The target is the cell division coordinator CpoB, from Gammaproteobacteria.

Target sequence: MNPKHAAGLVLLLGLGWGLAGTAPAGQGDLEARVTKLEQRLDSGALIEMMNTLDALQREVRELRGEVEMQGHALEQLRKRQHDLYLDIDRRLQALEAARTLPTAPAATPANSTAAPAAGAPQAPGGTGGQGATPEAIRAAYEKALAILHDGRYAEAAQAFTDFLARYPRNPYSDNAQYWLGETWYVSRDYDRALAEFTKVVQDYPDSPKVPDALLKIGFVQYEKKQWDAARRTLEAVVGRYPGTTAARLAARRLDRMKREGH

Starting nanobody sequence: EVQLVESGGGVVQPGGSLRLSCAASGFTVRDANMYWYRQAAGIERELIARILVFFPPKYVDSVKGRFTISRDNSENTMYLQMNSLRAEDTGLYYCAASVYSRRSGSTFKYWGQGTLVTVSS

A model of the two together, with the target as the first chain:
């Protein structure tokens, strides 16, 4: 019957090392010490490797999101450069053709303020699934991200809302829900930001985005001056998700709140 | 090590009641998202009740008002109180928990073995 020492993997620290403080010269004693070190190294190395792998996986996911954002920004710059080049070429051709006809173009006022269409839900008749390839789903997600990176927040909110309605339960759904919340948060629409971040925790409770969404809920509550709610939410991030970036940021905000008297 | 052990299943007449238990070890039920699933013959396992750490309990429509999910933090156990049972409630009932691992930095979902509930007419 194996007694359960597995729950004590964290407790490996207490068992043999205090006894290894001396280095006796005996050959048999040296072999016993080597065997103990090999056993502990295997156990400790495995745990350390698992922790490192999980931290790297989180970091890769965050970096992948940043690379996706940077890739979209570069693509938008390249497209703007190409469009600008075509516009210059077109104007040069018009000047060469119009040797006798100077033209003053009418100024067109910049455009309508896009009234922020608060993520109006989309037509319910969407038939999902058919023809939706992983590439099409990724392209739609990346398009919504590019709109967000352009600072077009009302359009970004609409694009993420449409994405979530059109492609339910896809590999990007939790990320899209989070970015929808972030879109409202940077627009300072804290009520909508709270609602959309709450959906991450409620509808994707196992997602790696949950610690980040809880952090943002706490930040929204802080911005709304809901001090007790913000403290409870941020404390929950620290207590339930130790070792995450979200937990570190939550702890820093809690320290700030304490200094502010909240 | 995380474990979930269901109990309390059995045979009951329509209109009867049962209480299912899900005893947890290796984590605290207060700090985990917890779930009850049901699998009837020939049907995929379906979520019927959940209790998330930050939200009140939620139920599918077919059990709402009849079933109650709860936690007992002192016994580290989740319960499903099933009242007014119907023949369509017959099936294998599973508990599940989503548990954050500080060591791995990830959330993992764990399942019990299931307990059989039979509502005989």
């Amino acid at each position: 019957m194996n007694p359960k020492h597995a729950a004590g993997l964290v407790l490996l620290l207490g068992l043999g090392w205090g006894l290894a403080g001396t280095a006796p010269a005996g050959q048999g004693d040296l072999e016993a010490r080597v065997t103990k070190l090999e056993q502990r190294l295997d156990s400790g190395a495995l745990i350390e490797m698992m922790n490192t792998l999980d931290a790297l996986q989180r970091e890769v996911r965050e970096l992948r999101g940043e690379v996706e954002m940077q890739g979209h920004a570069l693509e938008q710059l390249r497209k703007r450069q190409h469009d600008l080049y075509l516009d210059i070429d077109r104007r040069l051709q018009a000047l060469e053709a119009a040797r006798t006809l100077p033209t003053a173009p009418a100024a067109t006022p910049a455009n309508s303020t896009a009234a922020p269409a608060a993520g109006a839900p989309q037509a319910p008749g969407g038939t999902g699934g058919q023809g939706a390839t992983p590439e099409a789903i990724r392209a739609a997600y990346e398009k919504a991200l590019a709109i967000l990176h352009d600072g077009r927040y009302a359009e970004a909110a609409q694009a993420f809302t449409d994405f979530l309605a059109r492609y339910p339960r896809n590999p990007y759904s939790d990320n899209a829900q989070y970015w929808l919340g972030e879109t409202w948060y940077v627009s300072r629409d804290y009520d909508r930001a709270l609602a959309e971040f709450t959906k991450v925790v409620q509808d994707y409770p196992d997602s790696p985005k949950v610690p980040d969404a809880l952090l943002k809920i706490g930040f929204v509550q802080y911005e709304k001056k809901q001090w007790d709610a913000a403290r409870r939410t941020l404390e929950a991030v620290v207590g339930r998700y130790p070792g995450t970036t979200a937990a570190r940021l939550a702890a820093r905000r809690l320290d700030r709140m304490k200094r502010e008297g909240h | 090590e995380v474990q979930l052990v269901e109990s309390g299943g059995g045979v009951v007449q329509p209109g009867g009641s049962l209480r299912l238990s899900c005893a947890a070890s290796g984590f605290t039920v207060r700090d985990a998202n917890m779930y009850w699933y049901r699998q009837a013959a020939g049907i995929e396992r379906e979520l019927i009740a959940r209790i998330l750490v930050f939200f009140p309990p939620k139920y599918v429509d077919s059990v709402k008002g009849r079933f109650t999910i709860s936690r007992d933090n002192s016994e580290n156990t989740m319960y499903l109180q099933m009242n007014s049972l119907r023949a369509e409630d017959t099936g294998l009932y599973y508990c599940a928990a989503s548990v954050y691992s500080r060591r791995s930095g990830s959330t993992f979902k764990y399942w019990g073995q299931g307990t059989l509930v039979t509502v005989s007419s």

Every structure and every effect on binding described here is a computed prediction, not a measurement.

Problem: Should we expect Phe55His, in the binder's CDR2, to leave binding intact or alter it?

Solution: Alter it, with predicted binding much worse. Phe55 rests against the target's helical Thr198, Val201 and Gln202, whereas the variant has no reliable pose. Histidine is probably too small and polar for that patch. The starting design remains the incumbent.

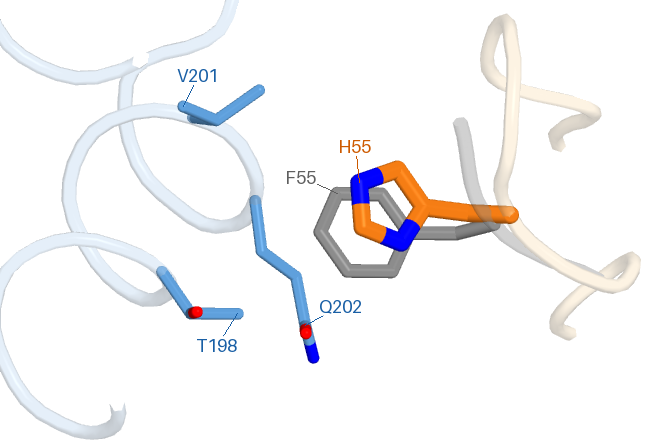
Phe55His beside target Thr198, Val201 and Gln202, with the old side chain gray, the new one orange and target residues blue. Here and below, any dashes link polar atoms that lie close in one sampled model; only those that persist from model to model count as bonds in the text.

Problem: What does Asp31Tyr, in CDR1, do to affinity?

Solution: Predicted affinity decreases. Tyrosine trades a salt bridge with target Arg240 for packing against Gly239 and Arg240 and a backbone hydrogen bond. As the pose shifts, binder Ser98 and Thr107 gain contacts, but Tyr100 loses its hydrogen bond to target Pro242, and Lys109 its salt bridge with target Asp206. In this background, the losses seem to outweigh the gains.

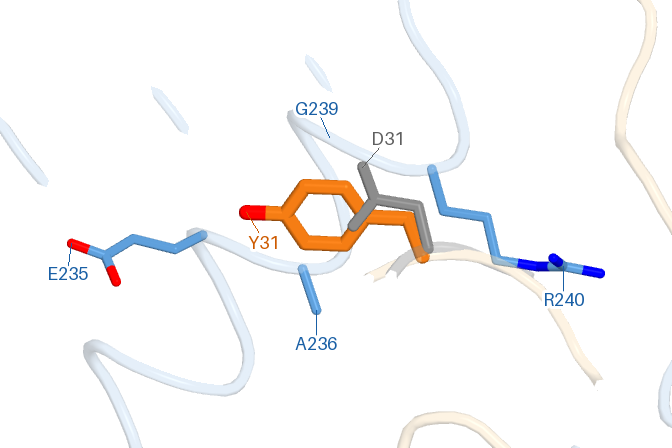
Asp31Tyr with target Glu235, Ala236, Gly239 and Arg240.

Problem: Is the Ser106Pro variant a better binder than the incumbent?

Solution: No, it is predicted to be far poorer. Ser106, in CDR3, makes no lasting contact with the target, yet the variant cannot be placed with confidence. Proline restricts the backbone and may distort the loop.

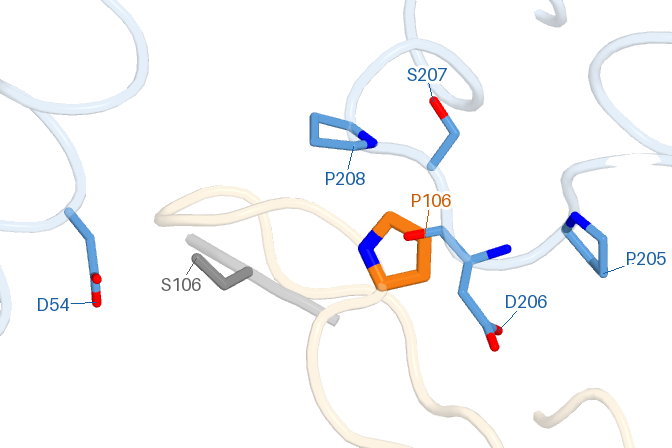
Ser106Pro with target residues including Pro205, Asp206, Ser207 and Pro208.

Problem: Is Tyr100His affinity-enhancing, affinity-reducing or neutral?

Solution: Strongly affinity-reducing, as modelled. This CDR3 tyrosine lies against target Arg240, Tyr241, Pro242 and Thr244 and hydrogen-bonds to the Pro242 backbone. Histidine yields no convincing complex, perhaps because its shorter ring cannot span that surface.

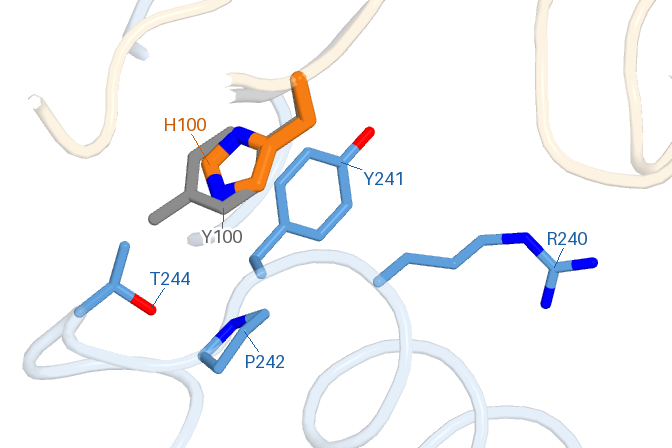
Tyr100His with target Arg240, Tyr241, Pro242 and Thr244.

Problem: Will Ser106Lys leave binding as it is?

Solution: No, predicted binding worsens. Neither side chain steadily touches the target, but the pose moves and binder Lys109 loses its salt bridge with target Asp206. The effect appears indirect, possibly through the shape of CDR3.

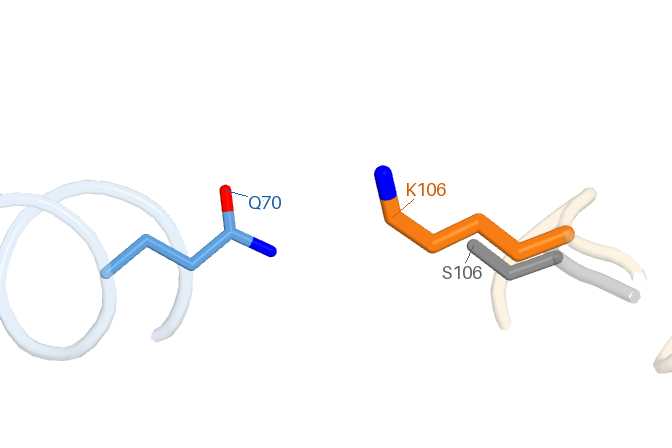
Ser106Lys with target Gln70.

Problem: How do Asp31Gln and Arg50Leu together affect affinity?

Solution: Computed affinity falls sharply, and no dependable pose remains. Neutral glutamine cannot keep the salt bridge with target Arg240, while leucine's side chain cannot replace the hydrogen bond from CDR2's Arg50 to the backbone of target Gln202. Either loss could be responsible.

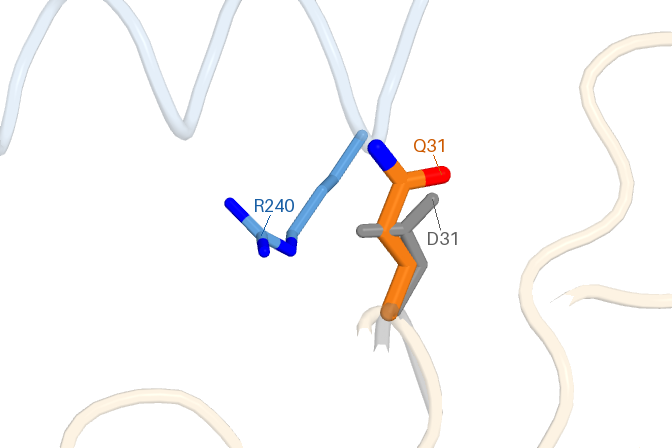
Asp31Gln with target Arg240.

Problem: Does a variant with Arg102Val and Lys109Asn beat the incumbent?

Solution: No, it is expected to bind much more poorly. In the incumbent's CDR3, Arg102 leans on target Pro242 and Lys109 pairs with target Asp206. Both replacements are shorter and uncharged, and the binder's placement becomes uncertain. Their effects cannot be separated here.

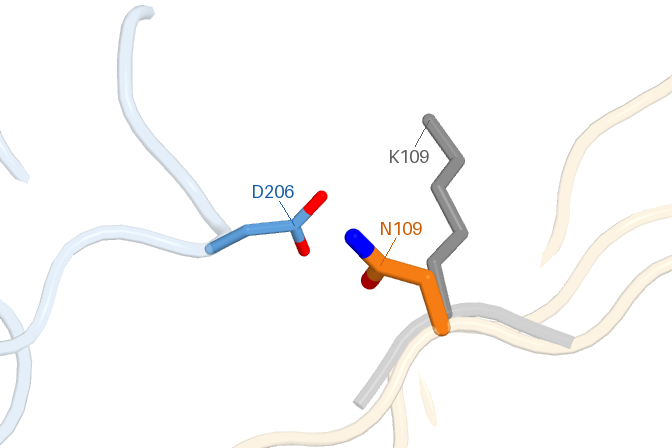
Lys109Asn with target Asp206.

Problem: How should we classify Leu52Ile with Phe55His: enhancing, reducing or neutral?

Solution: It greatly reduces predicted affinity. Leu52 ordinarily touches target Gln202 and Pro205, next to the patch under binder Phe55, but this variant has no trustworthy pose. Phe55His is already very damaging alone, so we learn little about isoleucine.

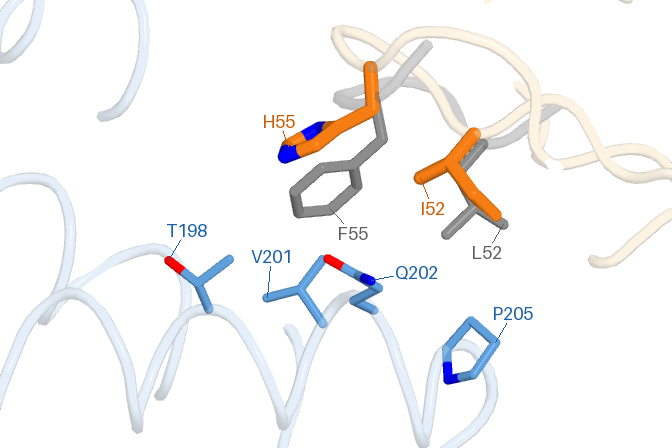
Leu52Ile and Phe55His with target Thr198, Val201, Gln202 and Pro205.

Problem: Should we expect Arg102Trp to make a difference to binding?

Solution: Yes, the prediction is for the worse. Arginine lies against target Pro242, while tryptophan leaves the pose unresolved. A bulky, rigid ring may fit this target loop less easily than a flexible chain.

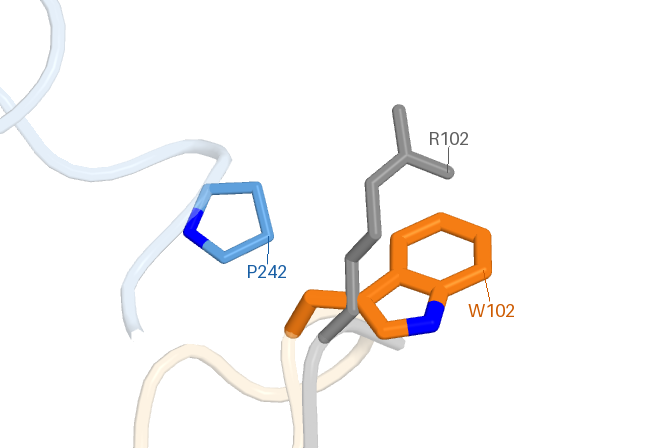
Arg102Trp with target Pro242.

Problem: What happens to affinity with Leu52Glu and Tyr100Asp?

Solution: Modelled affinity drops steeply, with no credible complex. Leu52 covers target Gln202 and Pro205, and Tyr100 covers the loop around target Tyr241. Carboxylates are costly to bury and probably make poor substitutes, though neither change is isolated.

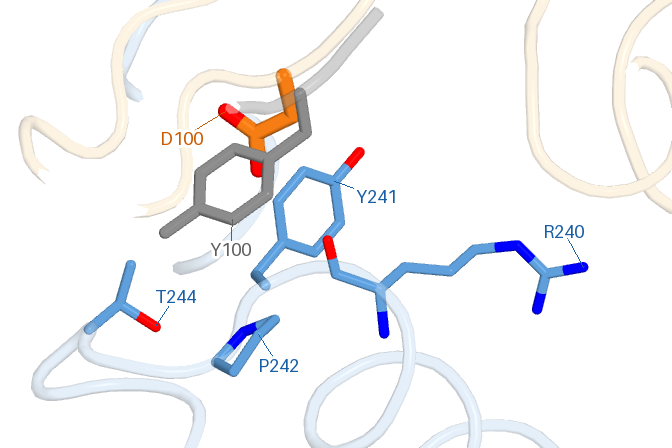
Tyr100Asp with target Arg240, Tyr241, Pro242 and Thr244.

Problem: Is the Phe54Leu version better than the incumbent?

Solution: Yes, it is predicted to be the better binder. Phe54, in CDR2, contacts target Leu214, Ala236 and Arg240, whereas leucine settles against the helical Thr233 and Ala236. The smaller hydrophobic side chain may let the binder seat itself more comfortably.

In the shifted pose, binder Asp31 exchanges its salt bridge with target Arg240 for a backbone hydrogen bond, and binder Thr107 meets target Asp206. The binder's Lys109 salt bridge and Tyr100 hydrogen bond disappear, so neither looks indispensable. This variant becomes the incumbent.

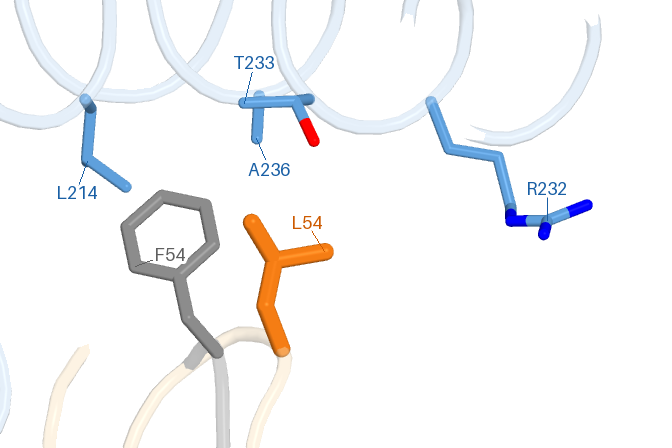
Phe54Leu with target Leu214, Arg232, Thr233 and Ala236.

Problem: Is the CDR3 pair Arg102Glu and Phe108Ile enhancing, reducing or neutral?

Solution: Affinity-enhancing, by prediction. Glutamate touches target Pro242 as arginine did, and neither residue at binder position 108 holds a steady contact. The pose shifts, but the contacts do not explain the gain or show which change earns it. Both are carried forward.

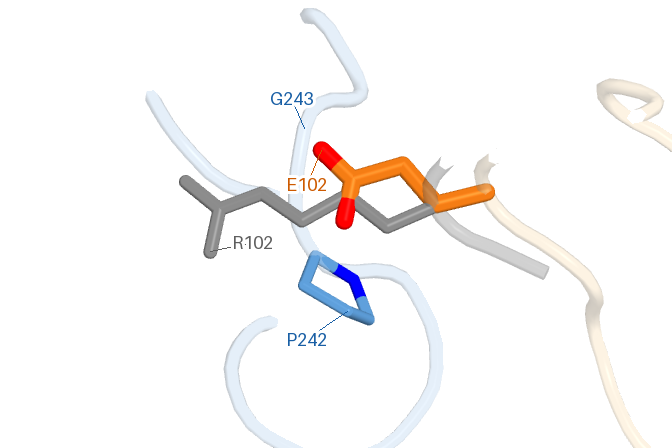
Arg102Glu with target Pro242 and Gly243.

Problem: On this incumbent, will Asp31Tyr leave binding intact or alter it?

Solution: Alter it, with predicted binding now better. Tyrosine keeps aspartate's packing against target Gly239 and Arg240 and its backbone hydrogen bond, and also reaches Ala236. The salt bridges and hydrogen bond that this change cost earlier are already gone, which plausibly makes the extra packing a net gain. Tyr31 joins the incumbent.

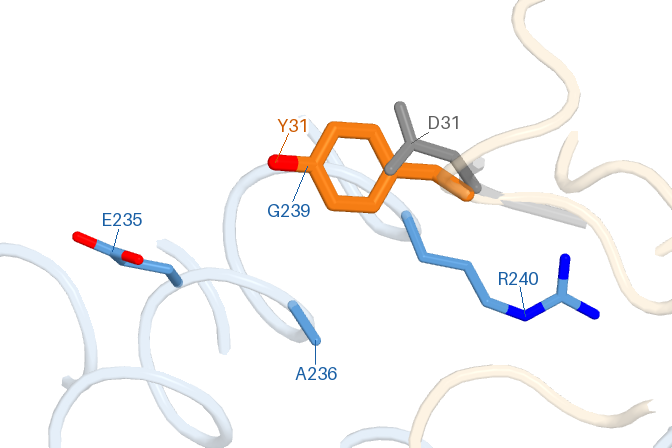
Asp31Tyr with target Glu235, Ala236, Gly239 and Arg240.

Problem: What is the effect of Leu52Arg on affinity?

Solution: Predicted affinity decreases greatly. Leucine makes a nonpolar contact with target Pro205, and with arginine no reliable arrangement emerges. A long, charged side chain probably suits the proline ring poorly.

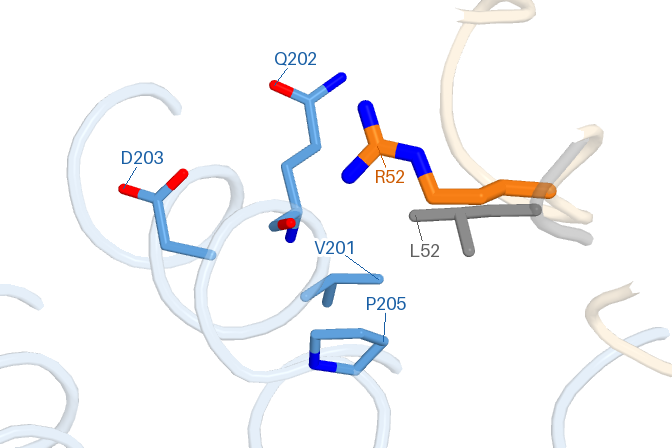
Leu52Arg with target Val201, Gln202, Asp203 and Pro205.

Problem: Do Tyr35Pro and Tyr100Pro together make a better binder?

Solution: No, a far poorer one is predicted. Tyr35 only grazes target Pro205 and Asp206, while Tyr100 sits against target Tyr241 and Thr244. The variant cannot be positioned confidently. Each proline removes an aromatic ring and may disturb the backbone, so either could be at fault.

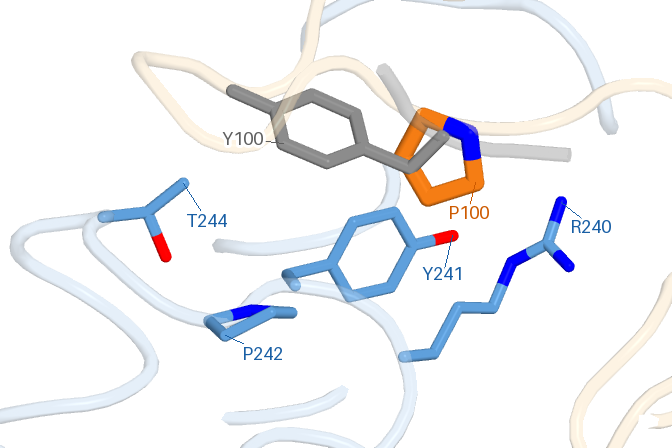
Tyr100Pro with target Arg240, Tyr241, Pro242 and Thr244.

Problem: Does Ser98Trp with Tyr100Phe count as enhancing, reducing or neutral?

Solution: It strongly reduces computed affinity. Ser98, in CDR3, hydrogen-bonds to target Asp206 and, through its backbone, to Arg240, whereas tryptophan merely presses against Asp206. Binder Val53 also loses touch with target Arg240, and Glu102 with target Gly243. Phenylalanine preserves the packing on target Tyr241 and Thr244, so tryptophan's bulk is the likelier culprit, although the pair cannot prove it.

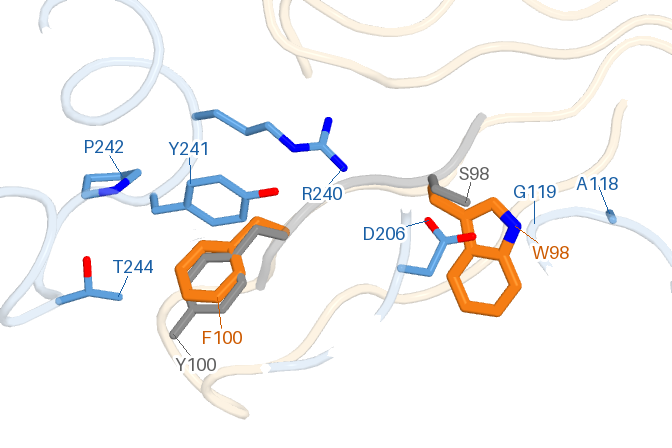
Ser98Trp and Tyr100Phe with target residues including Asp206, Arg240, Tyr241, Pro242 and Thr244.

The best variant in the series carries Asp31Tyr, Phe54Leu, Arg102Glu and Phe108Ile. It is predicted to bind far better than the start, with a confidently modelled interface.

Final sequence: EVQLVESGGGVVQPGGSLRLSCAASGFTVRYANMYWYRQAAGIERELIARILVLFPPKYVDSVKGRFTISRDNSENTMYLQMNSLRAEDTGLYYCAASVYSERSGSTIKYWGQGTLVTVSS

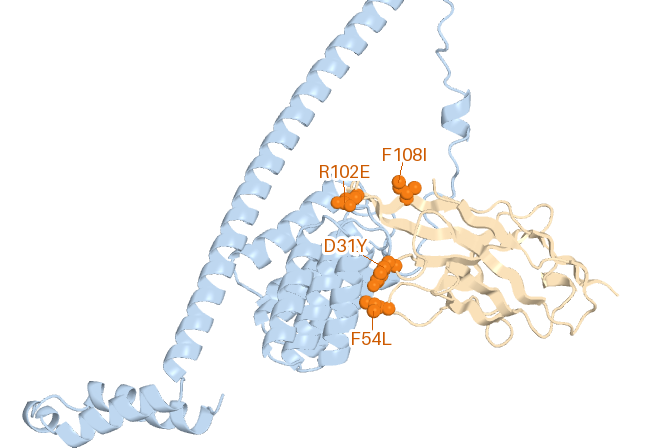
The final complex, with the target pale blue, the binder pale orange and side chains that differ from the start as orange spheres.

So what does CpoB want from a binder? The predictions favor a largely hydrophobic CDR2: Phe55 on target Thr198, Val201 and Gln202, Leu52 on target Pro205, and Val53 on target Arg240. At binder position 54 they prefer leucine to phenylalanine, against target Arg232, Thr233 and Ala236. With the other retained changes in place, they also favor Tyr31 across target Ala236, Gly239 and Arg240.

Around that packing, the favored design keeps hydrogen bonds from Arg50 to the target's Gln202 backbone and from the small Ser98 to target Asp206 and Arg240. Its aromatic Tyr100 and flexible Glu102 cover the target loop from Tyr241 to Thr244, though Glu102 is supported only together with Ile108.

The predictions argue against histidine at binder positions 55 or 100, charge at 52, tryptophan at 102 and probably at 98, and proline or lysine at 106, even though serine there makes no steady contact. They do not reward keeping salt bridges at any price, since the best variant does without those of the start.